Interviewer: The target is a DUF86 domain-containing protein from bacteria.
Target sequence: MKKDRDYIMFLEDIFESAKNIEEYTRGFSEIKFCSNEQVNDAVMRRFEIIGEATKHIPVKIKRKYPKIAWKKMAGMRNVLIHEYFGVNKDKLWKTIKEDVPDLKNKVAKILKEIDKGNKAKKLI
Starting nanobody, numbered straight along its chain: QVQLQESGGGLVQAGGSLRLSCAVSGITFSLAIMYWYRQAPGKQRELVAIIYRDGSANYADSAKGRFTISRDNTKNTVYLQMDNLKPEDTAVYYCNALSGNKDYWGQGTQVTVSS

Computed backbone of the complex, before any changes:
Amino acid sequence: MKKDRDYIMFLEDIFESAKNIEEYTRGFSEIKFCSNEQVNDAVMRRFEIIGEATKHIPVKIKRKYPKIAWKKMAGMRNVLIHEYFGVNKDKLWKTIKEDVPDLKNKVAKILKEIDKGNKAKKLI
Amino acid sequence: QVQLQESGGGLVQAGGSLRLSCAVSGITFSLAIMYWYRQAPGKQRELVAIIYRDGSANYADSAKGRFTISRDNTKNTVYLQMDNLKPEDTAVYYCNALSGNKDYWGQGTQVTVSS
């Protein structure tokens, strides 16, 4: 079983990947996204990091933050890769616009809460 | 220094088989997600297959049923077994590793399938 501190690195991977997806798609329309194979590939690779990193988050942490759709994120590589290979990029685009910003913000909040907890311990 | 070295390409007749290898150094291979891409002349690079850390895999429709990606974490090597090759499979095949949110590419190996 991994130590509690190890999961923070995977949360950081999720946050960085979500941030990169937003950066890669900044200023894109759905039509431009669907026609740009390089951006599509870059985005899909970041979703694979999210899915893999989510598998390393301990169950007790997932239970503490139930507003995050952990099961959806852990399965993301298989669902989104299938849609990518099947050229159904409109489902991928909806995930980018609707789910990614929410995920990024929620994970950022978790990372900030962990940092505040560490500083409170040092003061005590 | 990270290095990805593809091998196993060559000339083969339609219906034949090839096995590509990619030896990886300079990263923790067991933690990398490994990919095979290909690029035919005048075309954009396309994803062929993915193998995850747990050994599970996904394939492009053009590769399903004919190609098999595998990994050997003790040899730091990813493989692409290509069976029932077609002229449309002619391309430079690239190995790619995704580790720590960074992409690492090999130089590619040529696969040529003659009719």
Every structure and every binding effect discussed here is computed, not measured in a laboratory. What happens to binding of the target when the nanobody carries I33G + L98Q?

Designer: Binding probably deteriorates, plainly though not drastically, so the start remains the current lead. Position 33 is in CDR1 and position 98 in CDR3. Neither the start nor the variant has a dependable modelled pose, so no contacts can explain the result. One inference is that both substitutions give up greasy surface: glycine has no side chain to bury, and glutamine is polar where leucine is not.

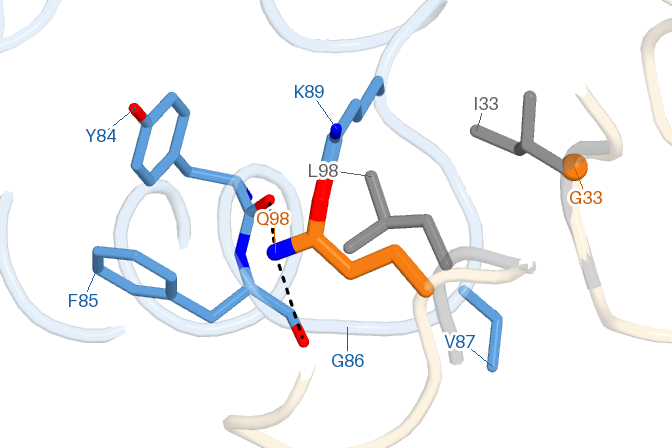
I33G and L98Q on the nanobody, with the old side chains in gray, the new ones in orange and target residues Y84, F85, G86, V87 and K89 in blue. Only one of the repeated predictions is pictured each time, with dashes for its possible hydrogen bonds; the text counts only contacts that most of the models share.

Interviewer: Tell me what N58V + D103Y, one substitution in CDR2 and one in CDR3, does to affinity for the target.

Designer: It lowers it, by a plain margin in the predictions, and the start stays in place. There is still no reliable pose on either side of the comparison. Chemically, N58V trades a polar side chain for a greasy one, and D103Y removes a negative charge. Either loss could matter, but the pair can't say which does.

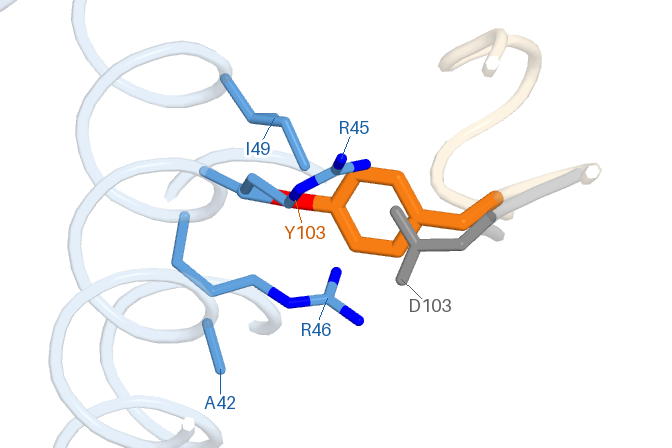
D103Y in CDR3, drawn with target residues A42, R45, R46 and I49.

Interviewer: Predict the outcome of I50P + Y52N, both in CDR2, on complex formation.

Designer: Complex formation is predicted to be disfavoured, again plainly, and the start is kept. Without a trustworthy pose, the cause stays open. Proline stiffens the backbone and asparagine is much smaller than tyrosine, so the loop may lose both its shape and some contact surface.

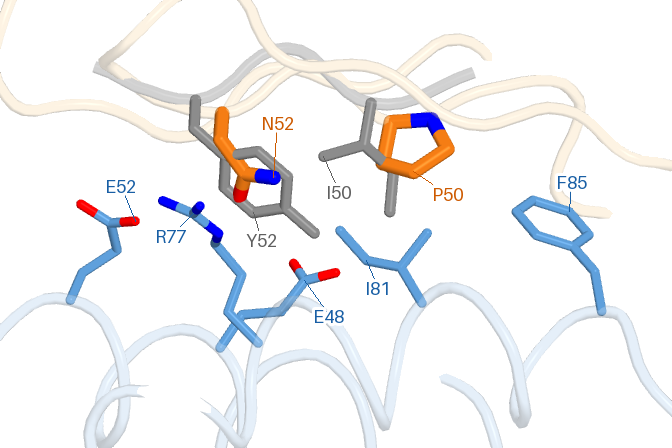
I50P and Y52N in CDR2, drawn with target residues E48, E52, R77, I81 and F85.

Interviewer: Does N101Q, a single substitution in CDR3, tend to improve or spoil binding to the target?

Designer: It tends to improve it, plainly, according to the predictions. N101Q is carried forward, and the new lead has a confident modelled pose. In it, Q101 lies against the target's E16 and hydrogen-bonds to S17, N20 and R46, while its own backbone also hydrogen-bonds to R46. Glutamine keeps asparagine's polar group on a longer side chain, and that extra reach probably helps in such a polar patch. The start offers no contacts for comparison.

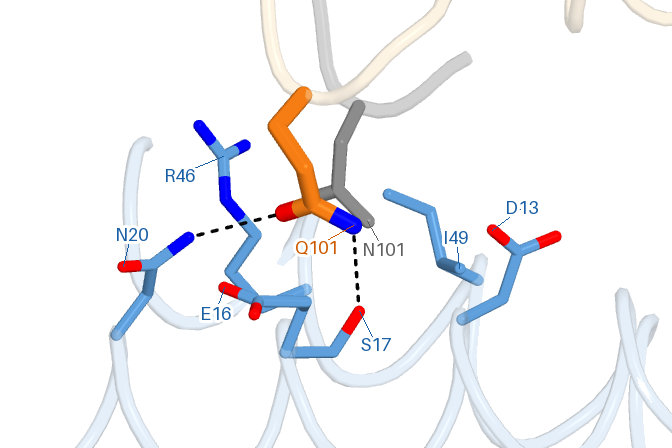
N101Q in CDR3, drawn with target residues D13, E16, S17, N20, R46 and I49.

Interviewer: With Q101 in the current lead, what happens to binding when the nanobody carries I33Y + Q101L?

Designer: Binding probably deteriorates, and by a large margin, so the lead is unchanged. In the lead, I33 packs against the target's I49, and Q101 makes the polar contacts just described. The variant has no dependable pose. Leucine's side chain cannot hydrogen-bond, which probably costs something beside S17, N20 and R46. Tyrosine at 33 is bulkier and more polar than isoleucine, so the blame can't be assigned to one substitution.

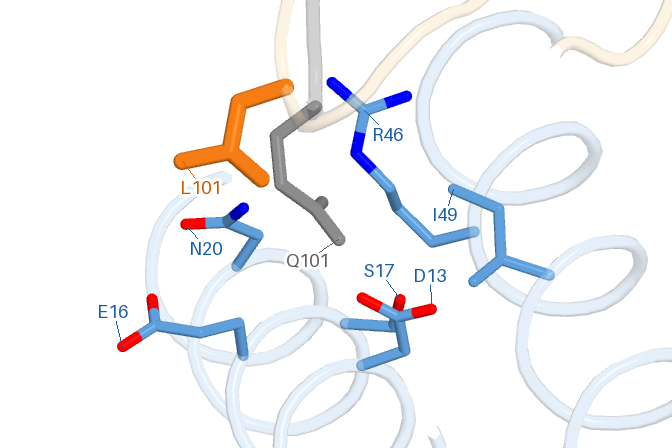
Q101L in CDR3, drawn with target residues D13, E16, S17, N20, R46 and I49.

Interviewer: Tell me what N58L + L98N does to affinity.

Designer: It lowers it, with a large predicted loss, and the lead stands. In that lead, N58 in CDR2 rests on the target's I81, while L98 in CDR3 packs against R45 and I49. The variant loses the confident pose. Asparagine at 98 is smaller and polar, probably a poor partner for I49. The contribution of N58L can't be separated here.

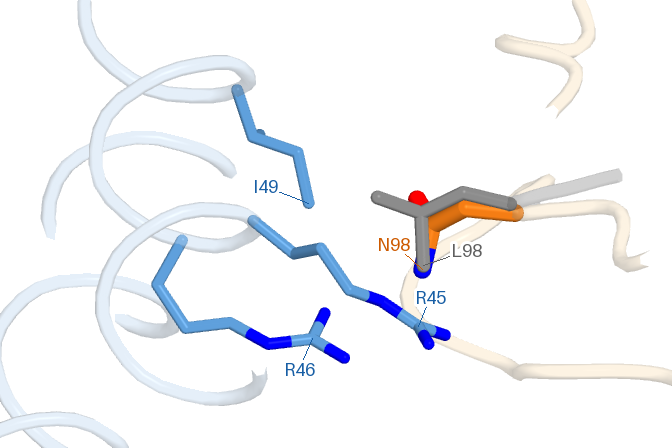
L98N in CDR3, drawn with target residues R45, R46 and I49.

Interviewer: Predict the outcome of I33P + R53F on complex formation.

Designer: Complex formation is predicted to be strongly disfavoured, and neither substitution is kept. I33 packs on the target's I49. R53, in CDR2, forms a salt bridge with D13 and lies against E52, with a backbone hydrogen bond to E52 as well. Phenylalanine carries no charge to pair with those acids, a likely cost, though proline at 33 may do harm too. The variant's own pose is too uncertain to read.

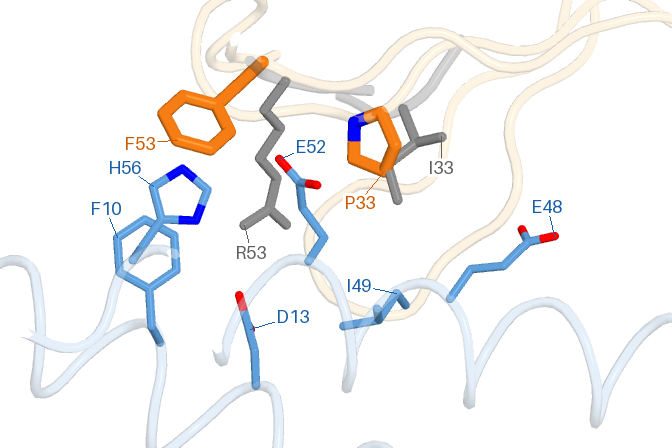
I33P in CDR1 and R53F in CDR2, drawn with target residues F10, D13, E48, I49, E52 and H56.

Interviewer: Q101Y + D103Y puts two tyrosines into CDR3. Does it tend to improve or spoil binding?

Designer: It tends to spoil it, severely in the predictions, so Q101 and D103 both remain. In the lead, Q101 makes its hydrogen bonds to S17, N20 and R46, and D103 forms a salt bridge with the target's R45. Tyrosine at 103 has no negative charge to offer R45, and tyrosine at 101 is far bulkier than glutamine. Either change may be responsible, and no reliable pose survives to show more.

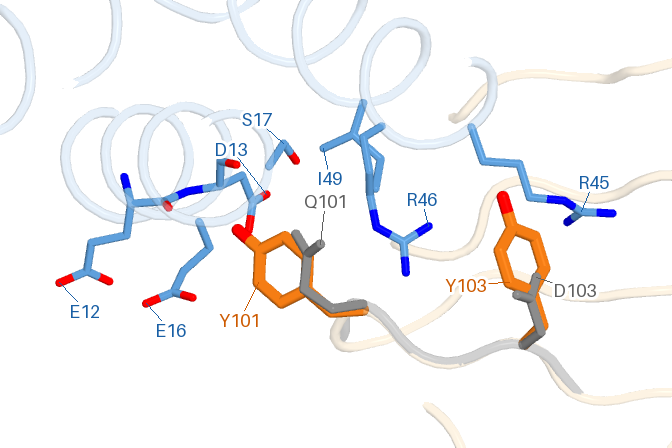
Q101Y and D103Y in CDR3, drawn with target residues E12, D13, E16, S17, R45, R46 and I49.

Interviewer: What happens to binding when the nanobody carries S56W + Q101I?

Designer: Binding probably deteriorates, once more by a large margin, and the lead holds. S56, in CDR2, hydrogen-bonds to the target's R77, and Q101 keeps its polar contacts in CDR3. Isoleucine can't replace glutamine's side-chain hydrogen bonds, and tryptophan is much larger than serine. Both are plausible causes, and the variant has no confident pose to choose between them.

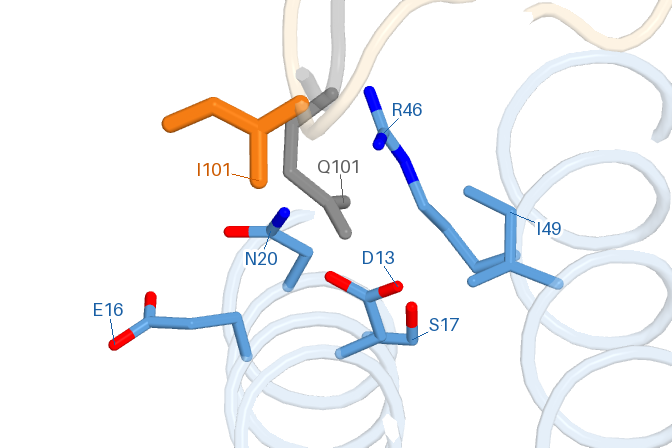
Q101I in CDR3, drawn with target residues D13, E16, S17, N20, R46 and I49.

Interviewer: Tell me what D54R + Y59L, both in CDR2, does to affinity.

Designer: It lowers it, and the predicted drop is large, so both original residues stay. The contacts don't explain this. D54 sits near the target's E52, a like charge, so arginine might have looked more comfortable there. Y59 only grazes F85. With no dependable pose for the variant, the cause remains unknown.

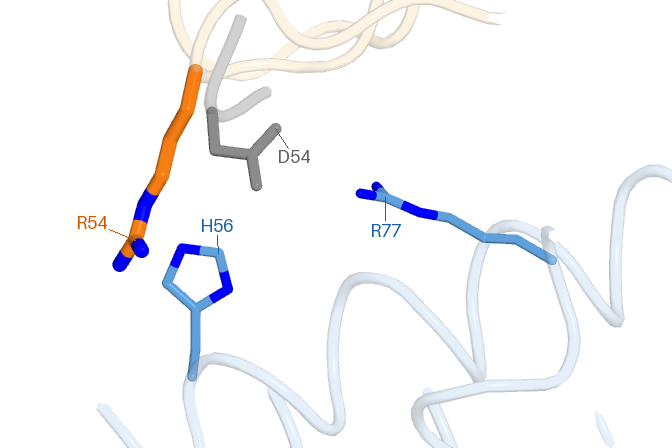
D54R in CDR2, drawn with target residues H56 and R77.

Interviewer: Now Y52R in CDR2 with K102R in CDR3. Predict the outcome on complex formation.

Designer: Complex formation is predicted to be strongly favoured, and both substitutions are carried forward. Y52 packs on the target's E48, E52 and R77. R52 still packs on E48 and adds a salt bridge to it, despite sitting near the like-charged R77. Position 102 has no steady target contact before or after, so the new charge pairing is the likelier source of the gain, though the pair doesn't prove it.

Interviewer: Does the rest of the interface move?

Designer: Yes. I33 and I50 now pack on E48, and D54 gains a salt bridge with K55. In exchange, hydrogen bonds from Y35 to E48, from S56 to R77 and from the backbone of R53 to E52 disappear.

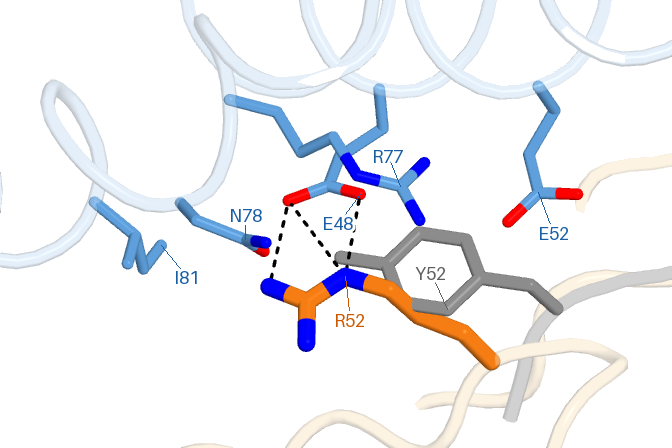
Y52R in CDR2, drawn with target residues E48, E52, R77, N78 and I81.

Interviewer: Does Y35F + Y59I, in CDR1 and CDR2, tend to improve or spoil binding?

Designer: It tends to improve it, plainly, in the predictions, and the current lead now includes both. Y35 packs on the target's R45, while F35 packs on M44 as well. Losing the hydroxyl makes the ring greasier, which probably suits M44, and Y35 had no remaining hydrogen bond to the target to lose. Residue 59 only grazes F85 either way, and R52 also comes to pack on R77. The two substitutions aren't separated.

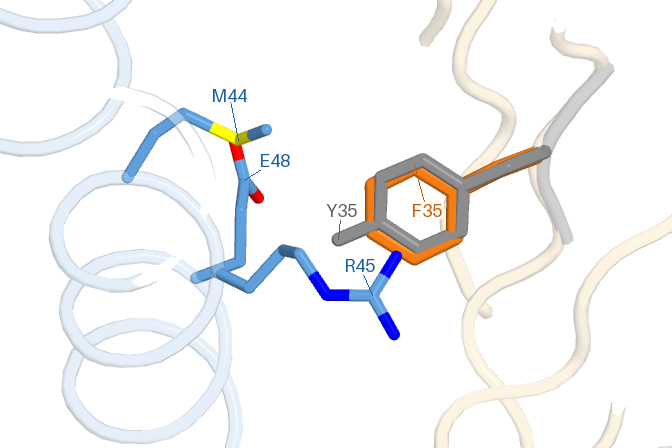
Y35F in CDR1, drawn with target residues M44, R45 and E48.

Interviewer: What happens to binding with R52Y + N96W, which returns tyrosine to position 52?

Designer: Binding probably deteriorates, by a large margin, so R52 and N96 stay. R52 holds its salt bridge with the target's E48, and N96, in CDR3, hydrogen-bonds to R45. Tyrosine has no positive charge for E48, and tryptophan is far bulkier than asparagine. Both could hurt, and the variant's pose is not dependable enough to apportion the loss.

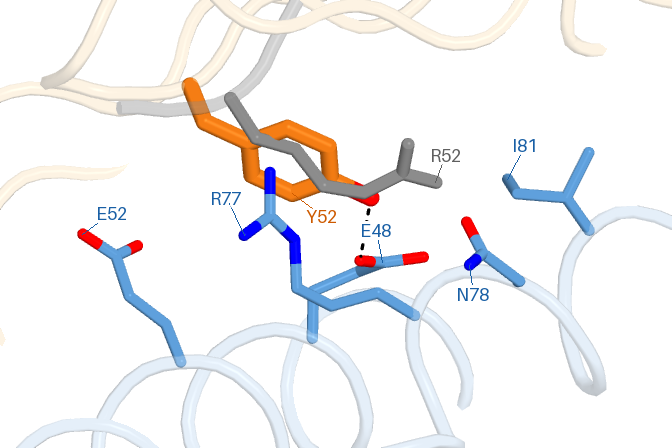
R52Y in CDR2, drawn with target residues E48, E52, R77, N78 and I81.

Interviewer: Tell me what N58Y + L98R does to affinity.

Designer: It lowers it, with another large predicted loss, and the lead is unchanged. L98 packs on the target's R45 and I49, and N58 packs on I81. Arginine at 98 would bring a positive charge towards R45, a probable source of repulsion. Tyrosine at 58 is also much larger than asparagine, so the fault may be shared.

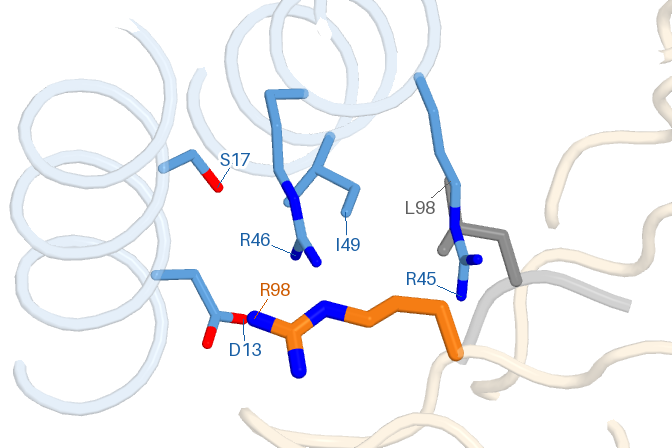
L98R in CDR3, drawn with target residues D13, S17, R45, R46 and I49.

Interviewer: R52L stands alone. Predict its outcome on complex formation.

Designer: Complex formation is predicted to be strongly disfavoured, so arginine stays at 52. With nothing else changed, the loss belongs to this position. Leucine could still offer greasy surface, but it can't form the salt bridge that R52 makes with the target's E48. That missing charge is the likely reason, even though it also removes the like-charge crowding with R77.

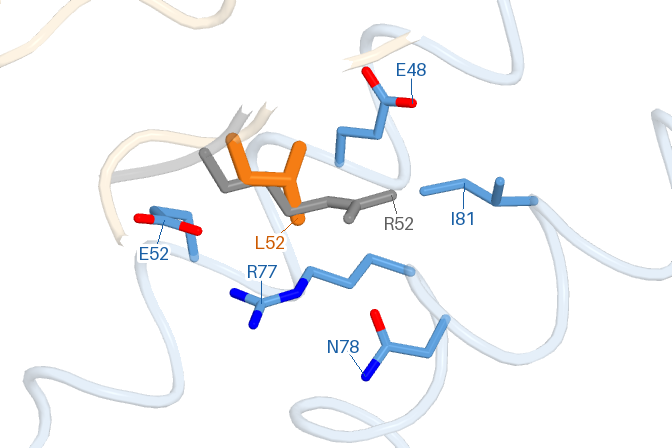
R52L in CDR2, drawn with target residues E48, E52, R77, N78 and I81.

Interviewer: Does N58H, also on its own, tend to improve or spoil binding?

Designer: It tends to spoil it, badly in the predictions, so N58 is retained. The contacts don't say why. N58 packs on the target's I81, and H58 packs on both I81 and F85, so the histidine appears to touch more of the target. Added contact is evidently not enough to predict better binding.

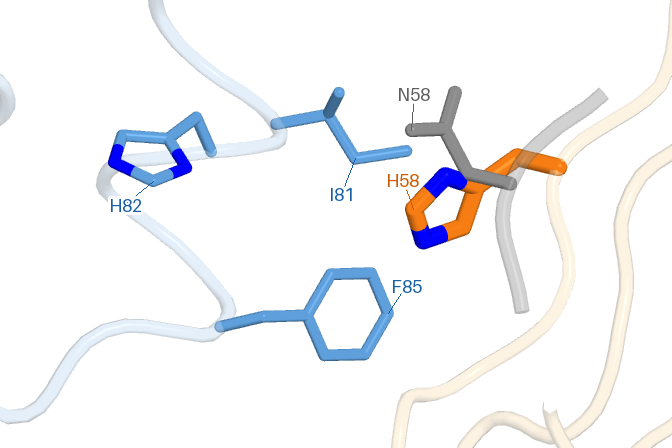
N58H in CDR2, drawn with target residues I81, H82 and F85.

Interviewer: What happens to binding when the nanobody carries D54Q alone?

Designer: Binding probably deteriorates, and heavily, so D54 stays. In the current lead it forms a salt bridge with the target's K55, although E52 is a like-charged neighbour. Glutamine is polar but neutral, so it would relieve the repulsion and lose the salt bridge too. The prediction suggests that the attraction matters more.

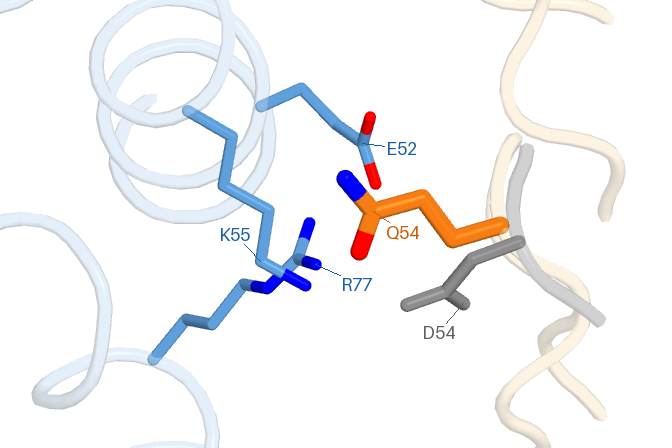
D54Q in CDR2, drawn with target residues E52, K55 and R77.

Interviewer: Tell me what F29L + L31I, both in CDR1, does to affinity.

Designer: It raises it, plainly, by prediction, and both substitutions join the lead. Neither position has a steady contact with the target before or after, so the interface offers no explanation. An indirect effect on the loop is possible, but nothing here demonstrates it.

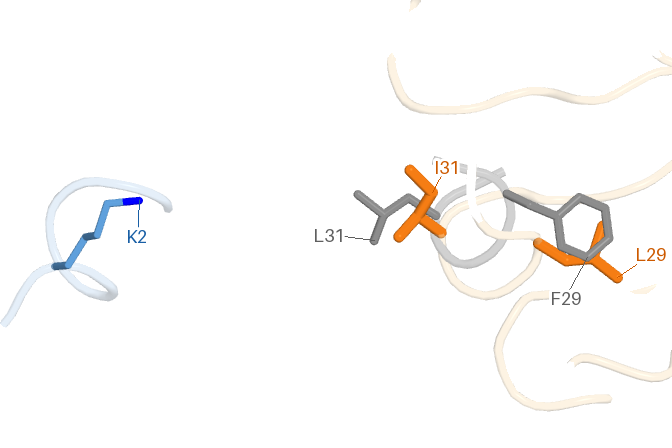
F29L and L31I in CDR1, drawn with target residue K2.

Interviewer: R52E reverses the charge at 52. Predict its outcome on complex formation.

Designer: Complex formation is predicted to be strongly disfavoured, and R52 remains. The arginine pairs with the target's E48 while sitting near R77. The nanobody's new glutamate does the opposite: it forms a salt bridge with R77 but lies close to the target's own acids, E48 and E52. Repulsion from those acids probably outweighs the new pairing.

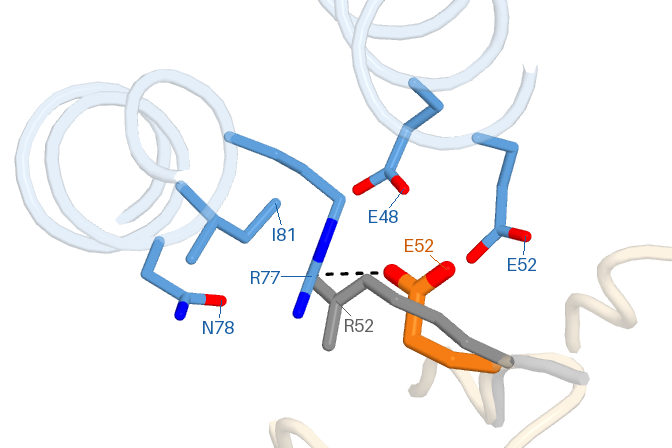
R52E in CDR2, drawn with target residues E48, E52, R77, N78 and I81.

Interviewer: Which design is the overall best?

Designer: The lead carrying F29L, L31I, Y35F, Y52R, Y59I, N101Q and K102R. It is predicted to bind far better than the start, with a confident modelled interface.
Best design: QVQLQESGGGLVQAGGSLRLSCAVSGITLSIAIMFWYRQAPGKQRELVAIIRRDGSANIADSAKGRFTISRDNTKNTVYLQMDNLKPEDTAVYYCNALSGQRDYWGQGTQVTVSS

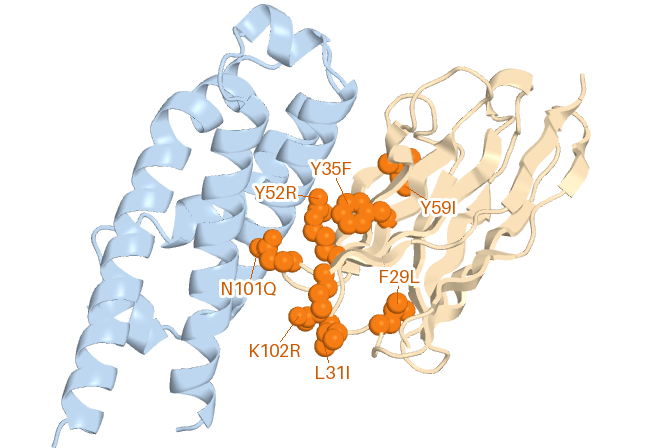
The whole complex, with the target in pale blue, the nanobody in pale orange and the side chains that differ from the start as orange spheres.

Interviewer: What does this target want from a binder?

Designer: The predictions favor charges matched to a mixed surface. Position 52 wants a positive side chain for the target's E48: leucine and glutamate each fail there alone, and tyrosine fails in a pair. Position 54 wants a negative one for K55, since neutral glutamine fails alone. R53, which pairs with E52 in the best design, and D103, which pairs with R45, also look worth keeping, though their replacements were only tried in pairs.

Interviewer: And the uncharged positions?

Designer: Position 101 favors glutamine, whose side chain reaches S17, R46 and the backbone of D13 in the best design. Leucine, isoleucine and tyrosine all fare badly there, but always alongside another substitution. Position 98 appears to want a greasy side chain against R45 and I49, and position 33 seems to prefer isoleucine, with the same caution. Phenylalanine at 35 suits M44. Asparagine at 58 should stay: histidine fails alone, and valine, leucine and tyrosine fail in pairs.

Interviewer: What should a designer avoid?

Designer: Avoid placing negative charge at 52 near E48 and E52, or giving up the charge at 54. Be wary of greasy or bulky replacements at 101, and of polar or charged ones at 98. Don't judge a substitution by added contact alone, as N58H shows, or dismiss positions that never touch the target, as F29L + L31I shows.